# Side-chain preferences at a nanobody interface with ribosomal protein bL21

The target is bL21, a protein of the large ribosomal subunit, from Polynucleobacter necessarius subsp. necessarius.

Target sequence: MYAVIKTGGKQYKVAAGEKLKIEQIPAEIGSEITLDQVLAVGESASLKLGDPLVNGAAVMATVVSQGRHDKVTIFKMRRRKHYQKHQGHRQNFTEILINTIKA

The binder is a 116-residue nanobody with the starting sequence: QVQLVESGGGLVRTGGSLRLSCAASGSTVDMDIVKWYRQAPGLQREWIATILDDGSTYYASSVEGRFTGSRENEETVYLYLNNLEPEDTAVYYCEVIDLKTAEPYWGQGTQVTVSS

Predicted starting complex, target first:
């Protein structure tokens, strides 16, 4: 079973036991959070789509870290203005471990 | 049917220590995520510790440095309570999440009382 969730303006496909980094949520490391914006729930070949959210669905996850992404260098094609643009920025993230998917 | 049993609670003086245990009985359950909570009378339940199956541990700031979680084996997890204070008086609960079933399981709680 998997779910498609929306948090921080982004969508993520998640399953129990997976770790992923999402847009930062203020929460104590080790505590549980509930992600209730579930867009879809799938199992094998079956897919349950939300309208826009799947009613009564939620994803519970454990916060495992809070941090910032490593600096990302965005390389622009040289043929456009013959220069390299370095765009270093760090986005804050919350790393979570998916506990349960309520469908 | 999974049954979780917390034990090891009791009456202890300020500065004392206790070892709480959380054990599965009656069936095999994977203790993939074990969390400890406590609830004092008239207060909301408070998260205090998380122990993952890879050995990672996490603690609420209120107990960090005093409480230590450890995994004894696949069916038993301990929470060591050191330097106990009267404010630690509460019923302590374990929650176990088995990632295969994606279901949380709760125990009945064990009372910890710290006298001044």
């Amino acid at each position: 079973m998997y779910a498609v969730i929306k948090t921080g303006g982004k969508q993520y496909k998640v399953a129990a036991g997976e770790k992923l980094k999402i847009e930062q949520i203020p929460a104590e490391i080790g505590s549980e959070i509930t992600l209730d914006q579930v867009l879809a729930v799938g199992e094998s070949a079956s897919l349950k789509l939300g309208d826009p959210l799947v009613n009564g669905a939620a994803v519970m996850a454990t916060v495992v870290s809070q941090g910032r992404h490593d600096k990302v260098t965005i390389f622009k094609m040289r043929r456009r203005k013959h220069y390299q643009k370095h765009q270093g920025h760090r986005q804050n993230f919350t790393e979570i471990l998916i506990n349960t998917i309520k469908a | 049917q999974v049954q979780l049993v917390e034990s090891g609670g009791g009456l202890v003086r300020t500065g004392g220590s206790l070892r709480l245990s959380c054990a599965a009985s009656g069936s095999t359950v994977d203790m993939d995520i074990v969390k400890w909570y406590r609830q004092a009378p008239g207060l909301q339940r408070e998260w205090i510790a998380t122990i993952l199956d890879d050995g990672s541990t996490y603690y609420a700031s209120s107990v960090e440095g005093r409480f230590t979680g450890s995994r004894e084996n696949e069916e038993t997890v301990y929470l060591y309570l050191n330097n106990l204070e009267p404010e630690d008086t509460a019923v302590y609960y374990c929650e176990v999440i088995d990632l295969k079933t994606a279901e949380p399981y709760w125990g009945q709680g064990t009372q910890v009382t710290v006298s001044s």

The site is built mostly from strands. It comprises target residues E28 to E32, T62 and V64, the C-terminal strand from L97 to I101, and M1, A16, G17 and K19. Both chains are numbered sequentially, without an antibody scheme.

In the starting design, the binder's W47, T50 and Y58 gather around target G30, and the backbone of binder S61 hydrogen-bonds to target E28. In CDR1, I33 rests on target L97, while K35 forms a hydrogen bond with target T62 and a salt bridge with target E32. CDR3 lies against target G17, N99 and T100.

All structures here are modelled, and every effect on binding is judged from the predicted interface rather than measured. Each mutant is made from, and compared with, the best design so far, called the baseline.

## Target G30 and the C-terminal strand

T50Q, in CDR2, is predicted to diminish binding sharply. The original threonine sits against target G30 and hydrogen-bonds to its backbone, whereas the mutant cannot be placed on the target with confidence. Glycine leaves its backbone open to close approach, and glutamine is probably too long to make the same bond at such short range. T50 stays.

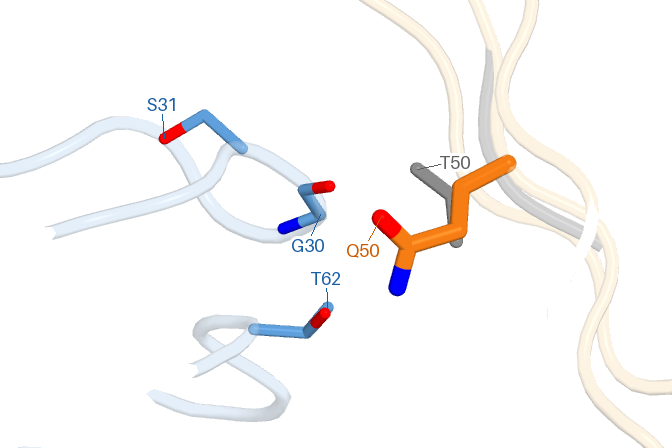
T50Q laid onto the earlier design's pose, with the old side chain in gray, the new one in orange and target G30, S31 and T62 in blue. Each close-up shows one of several predicted models, with close polar atoms joined by dashes; the description keeps to bonds found in a majority of the models.

The CDR3 mutant L99V underperforms in silico and is set aside. Binder L99 touches target G17 and N99, but with valine the binding mode becomes uncertain. Valine is equally nonpolar yet shorter, so it may fail to span the two target segments.

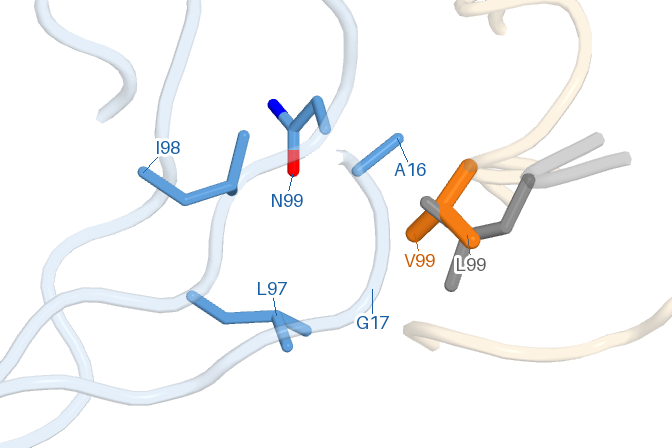
L99V beside target A16, G17, L97, I98 and N99.

Further along CDR3, A102V is expected to reduce affinity. The alanine lies against target T100, and no reliable arrangement emerges for its replacement. A branched, purely nonpolar group may crowd this polar neighbour while offering it no hydrogen bond. The starting design remains the baseline.

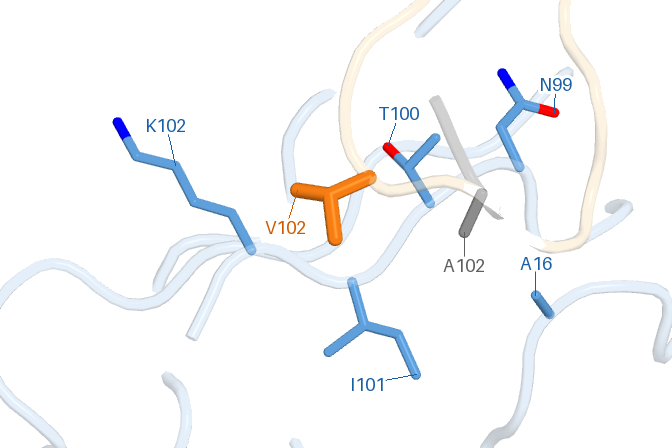
A102V overlaid on the earlier pose, near target N99, T100, I101 and K102.

With T50V in CDR2, predicted binding is much weaker, and the change is dropped. Valine has nearly the shape of threonine but carries a methyl in place of the hydroxyl. The mutant yields no dependable complex to inspect, yet so large a penalty for so small a difference suggests that the hydrogen bond to target G30 matters beyond the packing alone.

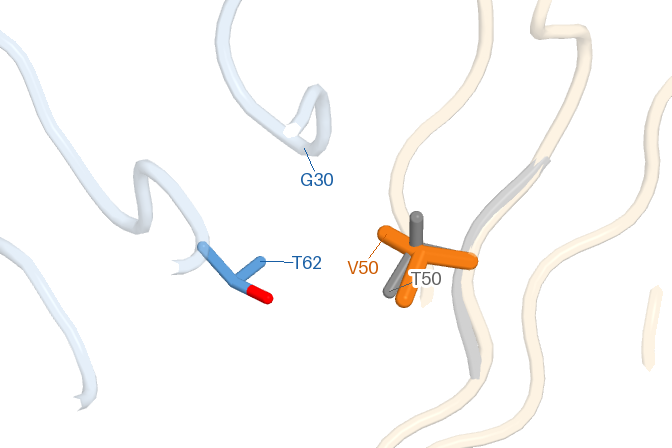
T50V overlaid on the earlier pose, with target G30 and T62.

The CDR3 change A102N is predicted to boost binding. Asparagine keeps the contact that alanine makes with target T100 and adds a hydrogen bond to the backbone of target I101. Since valine does not help here, the gain plausibly comes from the amide finding a partner on the strand, more than from added size. This mutant becomes the baseline.

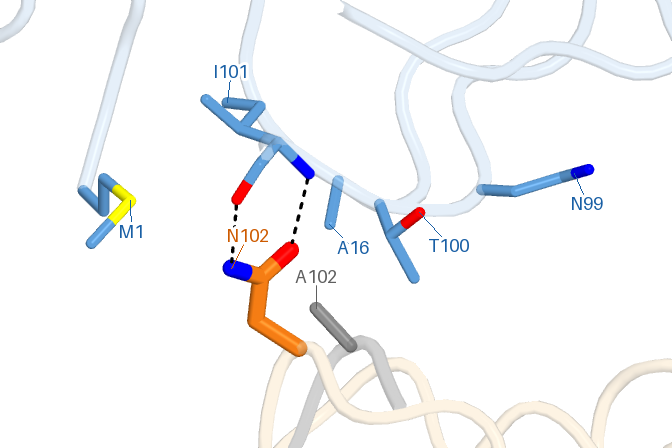
A102N among target M1, A16, N99, T100 and I101.

## The surface around target L97

L52Y, in CDR2, is predicted to destabilize the complex severely. In this baseline the leucine only grazes target V64 and L97, yet the tyrosine mutant finds no convincing fit. So light a contact does not readily explain the loss, although there may be too little room for a rigid ring. Leucine is retained.

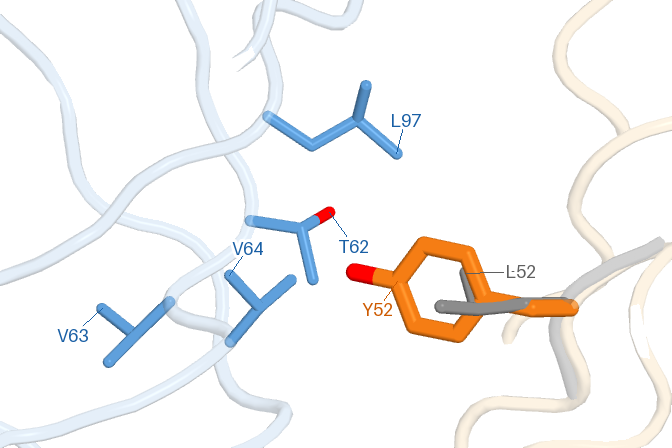
L52Y placed on the earlier pose, near target T62, V63, V64 and L97.

The CDR1 mutant I33T underperforms by a wide margin in silico and is discarded. Isoleucine meets target L97 in a hydrophobic pairing, while the threonine version has no well-defined placement. A smaller side chain bearing a hydroxyl probably covers that leucine poorly.

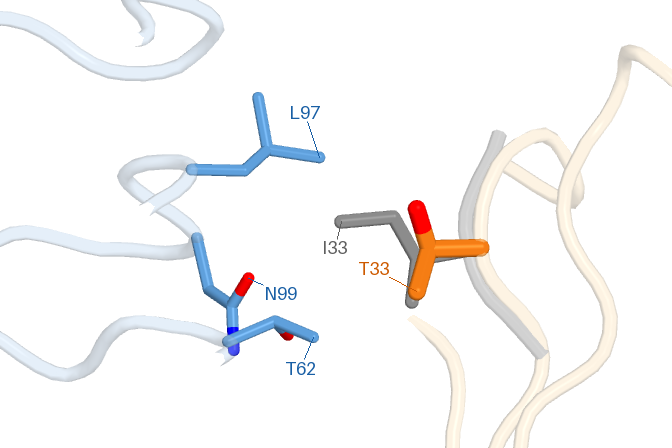
I33T placed on the earlier pose, with target T62, L97 and N99.

In CDR3, L99F is expected to enhance affinity. The baseline's leucine touches target A16, G17 and N99, and phenylalanine keeps these while also reaching target L97. A broad ring seems well suited to the shallow surface that alanine and glycine leave. Elsewhere, binder D54 gains a salt bridge with target K19, which may contribute. The baseline is now L99F/A102N.

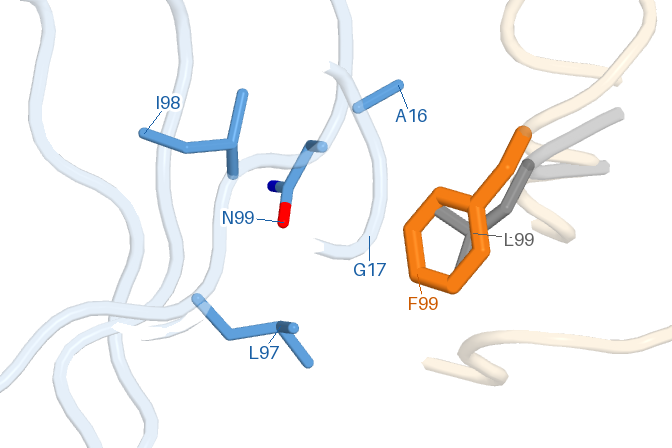
L99F against target A16, G17, L97, I98 and N99.

Predicted binding is far weaker for the CDR2 mutant L52Q, which is not kept. In the current baseline, binder L52 sits against target L97, and with glutamine the model settles on no trustworthy complex. An amide is costly to remove from water unless it finds hydrogen-bond partners, which may make it a poor match for a leucine side chain.

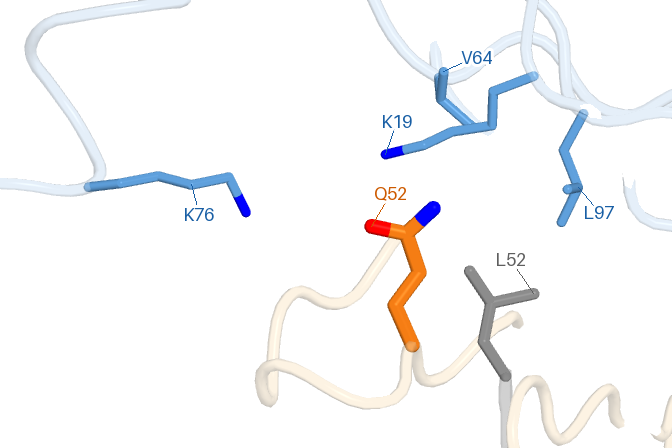
L52Q with target K19, V64, K76 and L97.

At the same position, L52S is predicted to diminish binding. Serine still contacts target L97, but the nanobody shifts. Binder W47 trades its packing with target E28 and S31 for I29, binder K35 stops packing against target T62 and gains a hydrogen bond to the target G30 backbone, and binder N102 reaches target K102. The small side chain seems to permit a rearrangement whose gains fall short of its losses, so L52 stays.

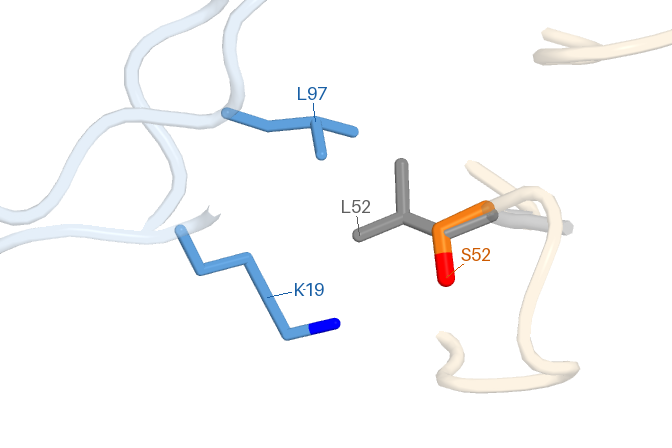
L52S near target K19 and L97, with the old binder laid onto the new pose.

## CDR1 and the patch from target L97 to T100

The CDR1 change D30R leaves predicted binding essentially unchanged. Neither aspartate nor arginine makes a lasting contact with the target, which probably explains why even a charge reversal is tolerated. The baseline keeps D30.

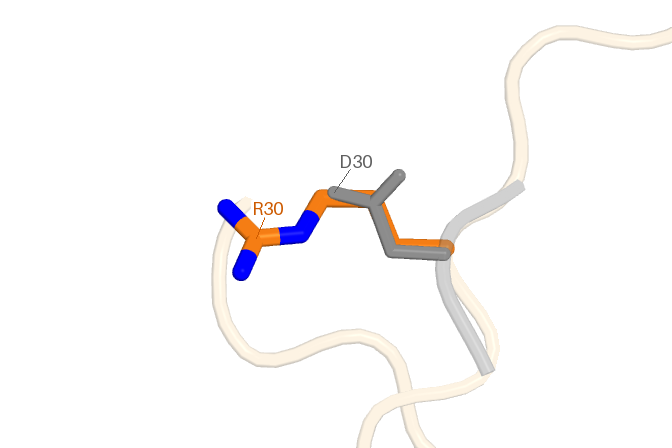
D30R, with no target residue close enough to be drawn.

I97A, in CDR3, is predicted to destabilize the complex and is not adopted. Binder I97 leans on target N99, whereas alanine only brushes target N99 and T100. The salt bridge between binder D54 and target K19 also disappears. Polar residues offer packing surfaces too, and alanine appears too short to use this one.

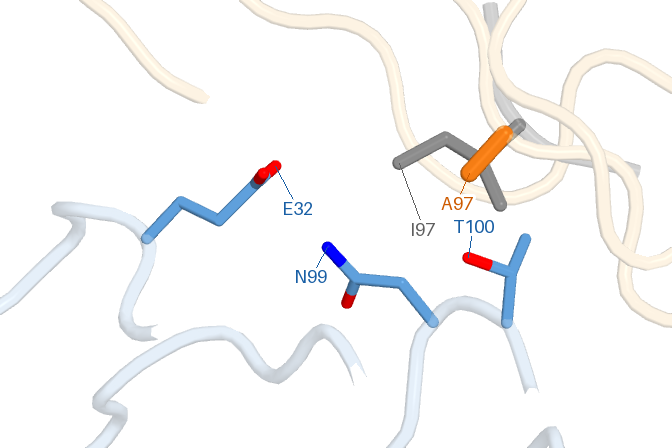
I97A beside target E32, N99 and T100.

The CDR2 change L52M is expected to reduce affinity greatly. Leucine's contact with target L97 gives way to a complex that cannot be modelled confidently. Because methionine is also hydrophobic and similar in volume, the position seems to depend on leucine's compact, branched shape. The baseline is unchanged.

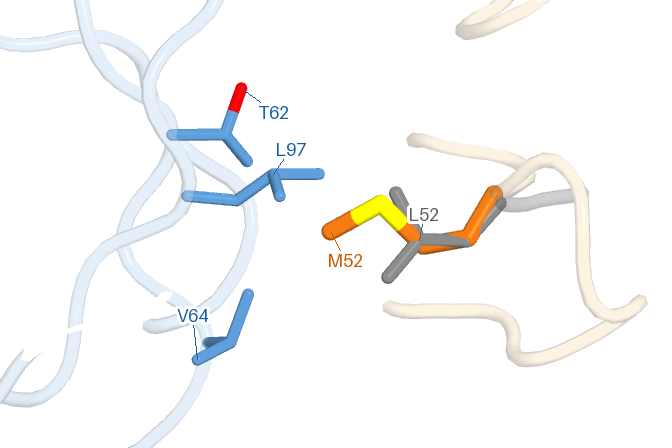
L52M with target T62, V64 and L97.

For I33N in CDR1, predicted binding is much weaker, and isoleucine is retained. Binder I33 now touches both target L97 and N99, while the mutant's position on the target is unresolved. An amide could in principle pair with target N99, but this result and I33T together point to a need for nonpolar bulk.

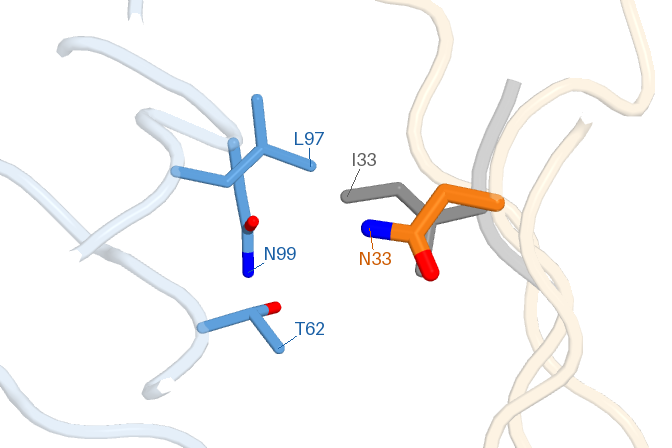
I33N superposed on the earlier pose, with target T62, L97 and N99.

F99M, in CDR3, underperforms heavily in silico. Phenylalanine covers target A16, G17, L97 and N99, and methionine gives no reliable binding mode. A flexible chain probably cannot reproduce the flat, rigid face of the ring, even with comparable reach. F99 remains in place.

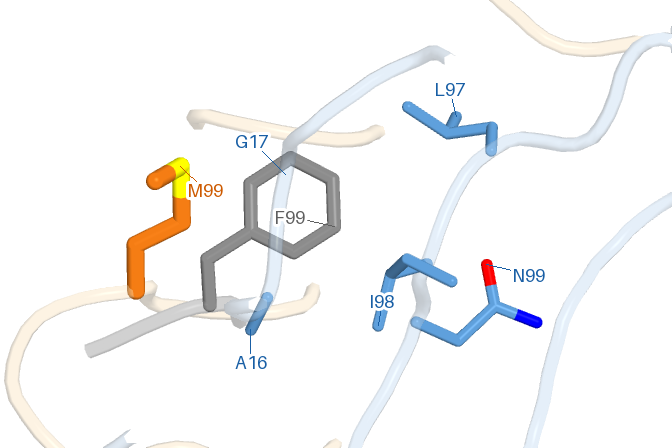
F99M beside target A16, G17, L97, I98 and N99.

## The flanks near target E28 and T100

The CDR2 change Y59L is predicted to diminish binding strongly and is not carried forward. Tyrosine and leucine alike only skim target E28, so the contacts do not explain the result. The tyrosine might instead support the nanobody's own structure near its contact residues Y58 and S61.

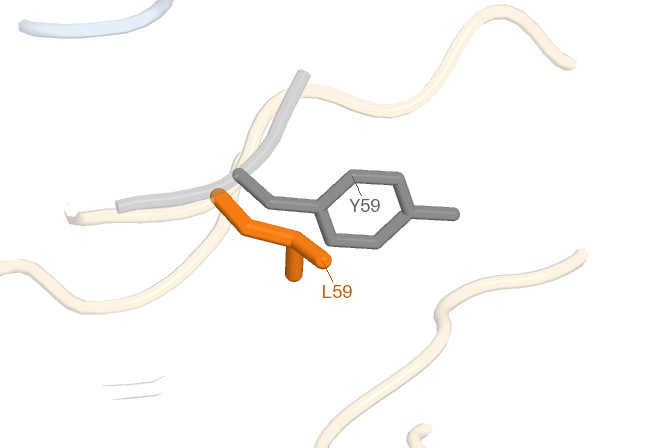
Y59L, with no target residue near enough to be shown.

In CDR3, N102I is expected to reduce affinity drastically. Asparagine lies against target T100 and I101 and hydrogen-bonds to the I101 backbone. Isoleucine cannot form that bond with its side chain and makes only glancing contact with target T100, I101 and K102. As with valine, a branched hydrocarbon seems ill suited to this stretch of strand, and N102 stays.

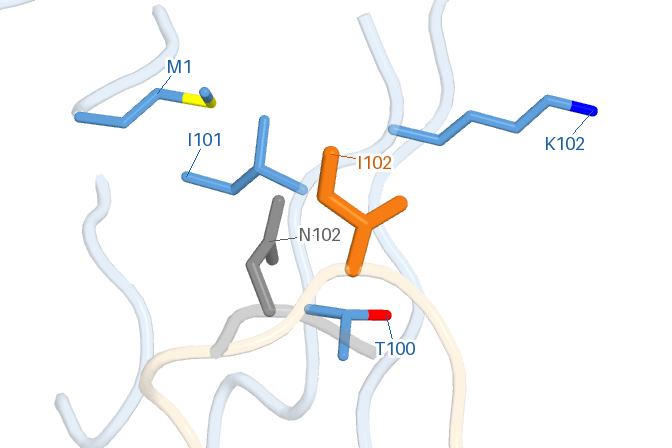
N102I among target M1, T100, I101 and K102.

The CDR2 mutant T50L is predicted to destabilize the complex greatly and is set aside. It removes the threonine that bonds to the backbone of target G30, and no credible placement follows. Leucine is both larger and nonpolar. Taken with glutamine and valine, it suggests that this position needs small size and a hydroxyl together.

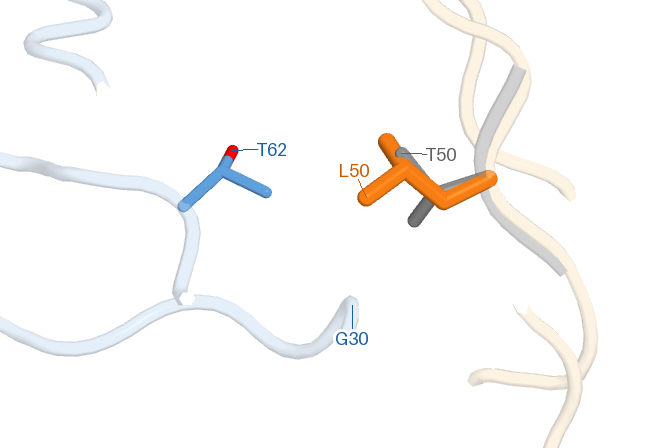
T50L superposed on the earlier pose, with target G30 and T62.

P104A, at the end of CDR3, is predicted to boost binding strongly. Proline has no persistent target contact, and alanine only grazes target T100, so direct packing hardly accounts for the gain. Elsewhere, binder K35 acquires a hydrogen bond to the backbone of target G30, while binder D54 loses its salt bridge with target K19. Proline restricts backbone geometry, and removing it may let CDR3 and the adjoining face seat more favorably. The change joins the baseline.

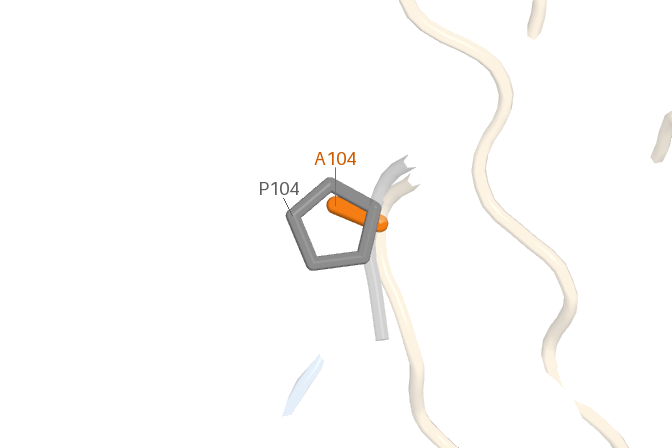
P104A, with no target residue within drawing range.

## The interface as a whole

The best design is L99F/A102N/P104A, which far outperforms the starting nanobody in silico and has a confidently modelled interface.

Its sequence is: QVQLVESGGGLVRTGGSLRLSCAASGSTVDMDIVKWYRQAPGLQREWIATILDDGSTYYASSVEGRFTGSRENEETVYLYLNNLEPEDTAVYYCEVIDFKTNEAYWGQGTQVTVSS

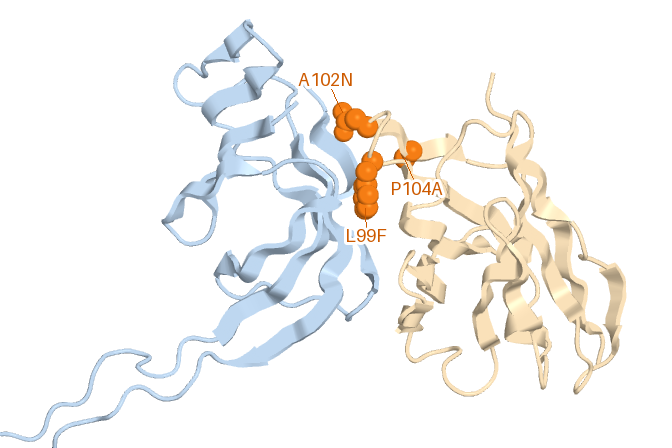
The whole final complex, with the target in pale blue, the binder in pale orange and the side chains of L99F/A102N/P104A as orange spheres.

The predictions favor a binder that covers target L97 and its neighbours with nonpolar side chains of particular shapes. These are isoleucine at binder positions 33 and 97, and phenylalanine at 99, which also spans target A16 and G17. Leucine is preferred at binder position 52 and tyrosine at 59, although neither is a prominent contact in the final model.

Around that patch, they favor hydrogen bonds to the target's backbone, from binder T50 to target G30 and from binder N102 to target I101. The binder's K35, W47, Y58 and S61 also engage the segment around target E28 and G30, but no mutant tests them. Alanine is preferred over proline at binder position 104, possibly for conformational reasons. The charges examined appear secondary, since reversing the one at binder position 30 has little effect and the best design lacks the salt bridge to target K19.

The predictions disfavor polar replacements at binder position 33, longer or hydroxyl-free side chains at 50, and every substitute tried at 52. In CDR3, the changes to avoid are truncation at 97, valine or methionine at 99, and branched hydrophobic residues at 102.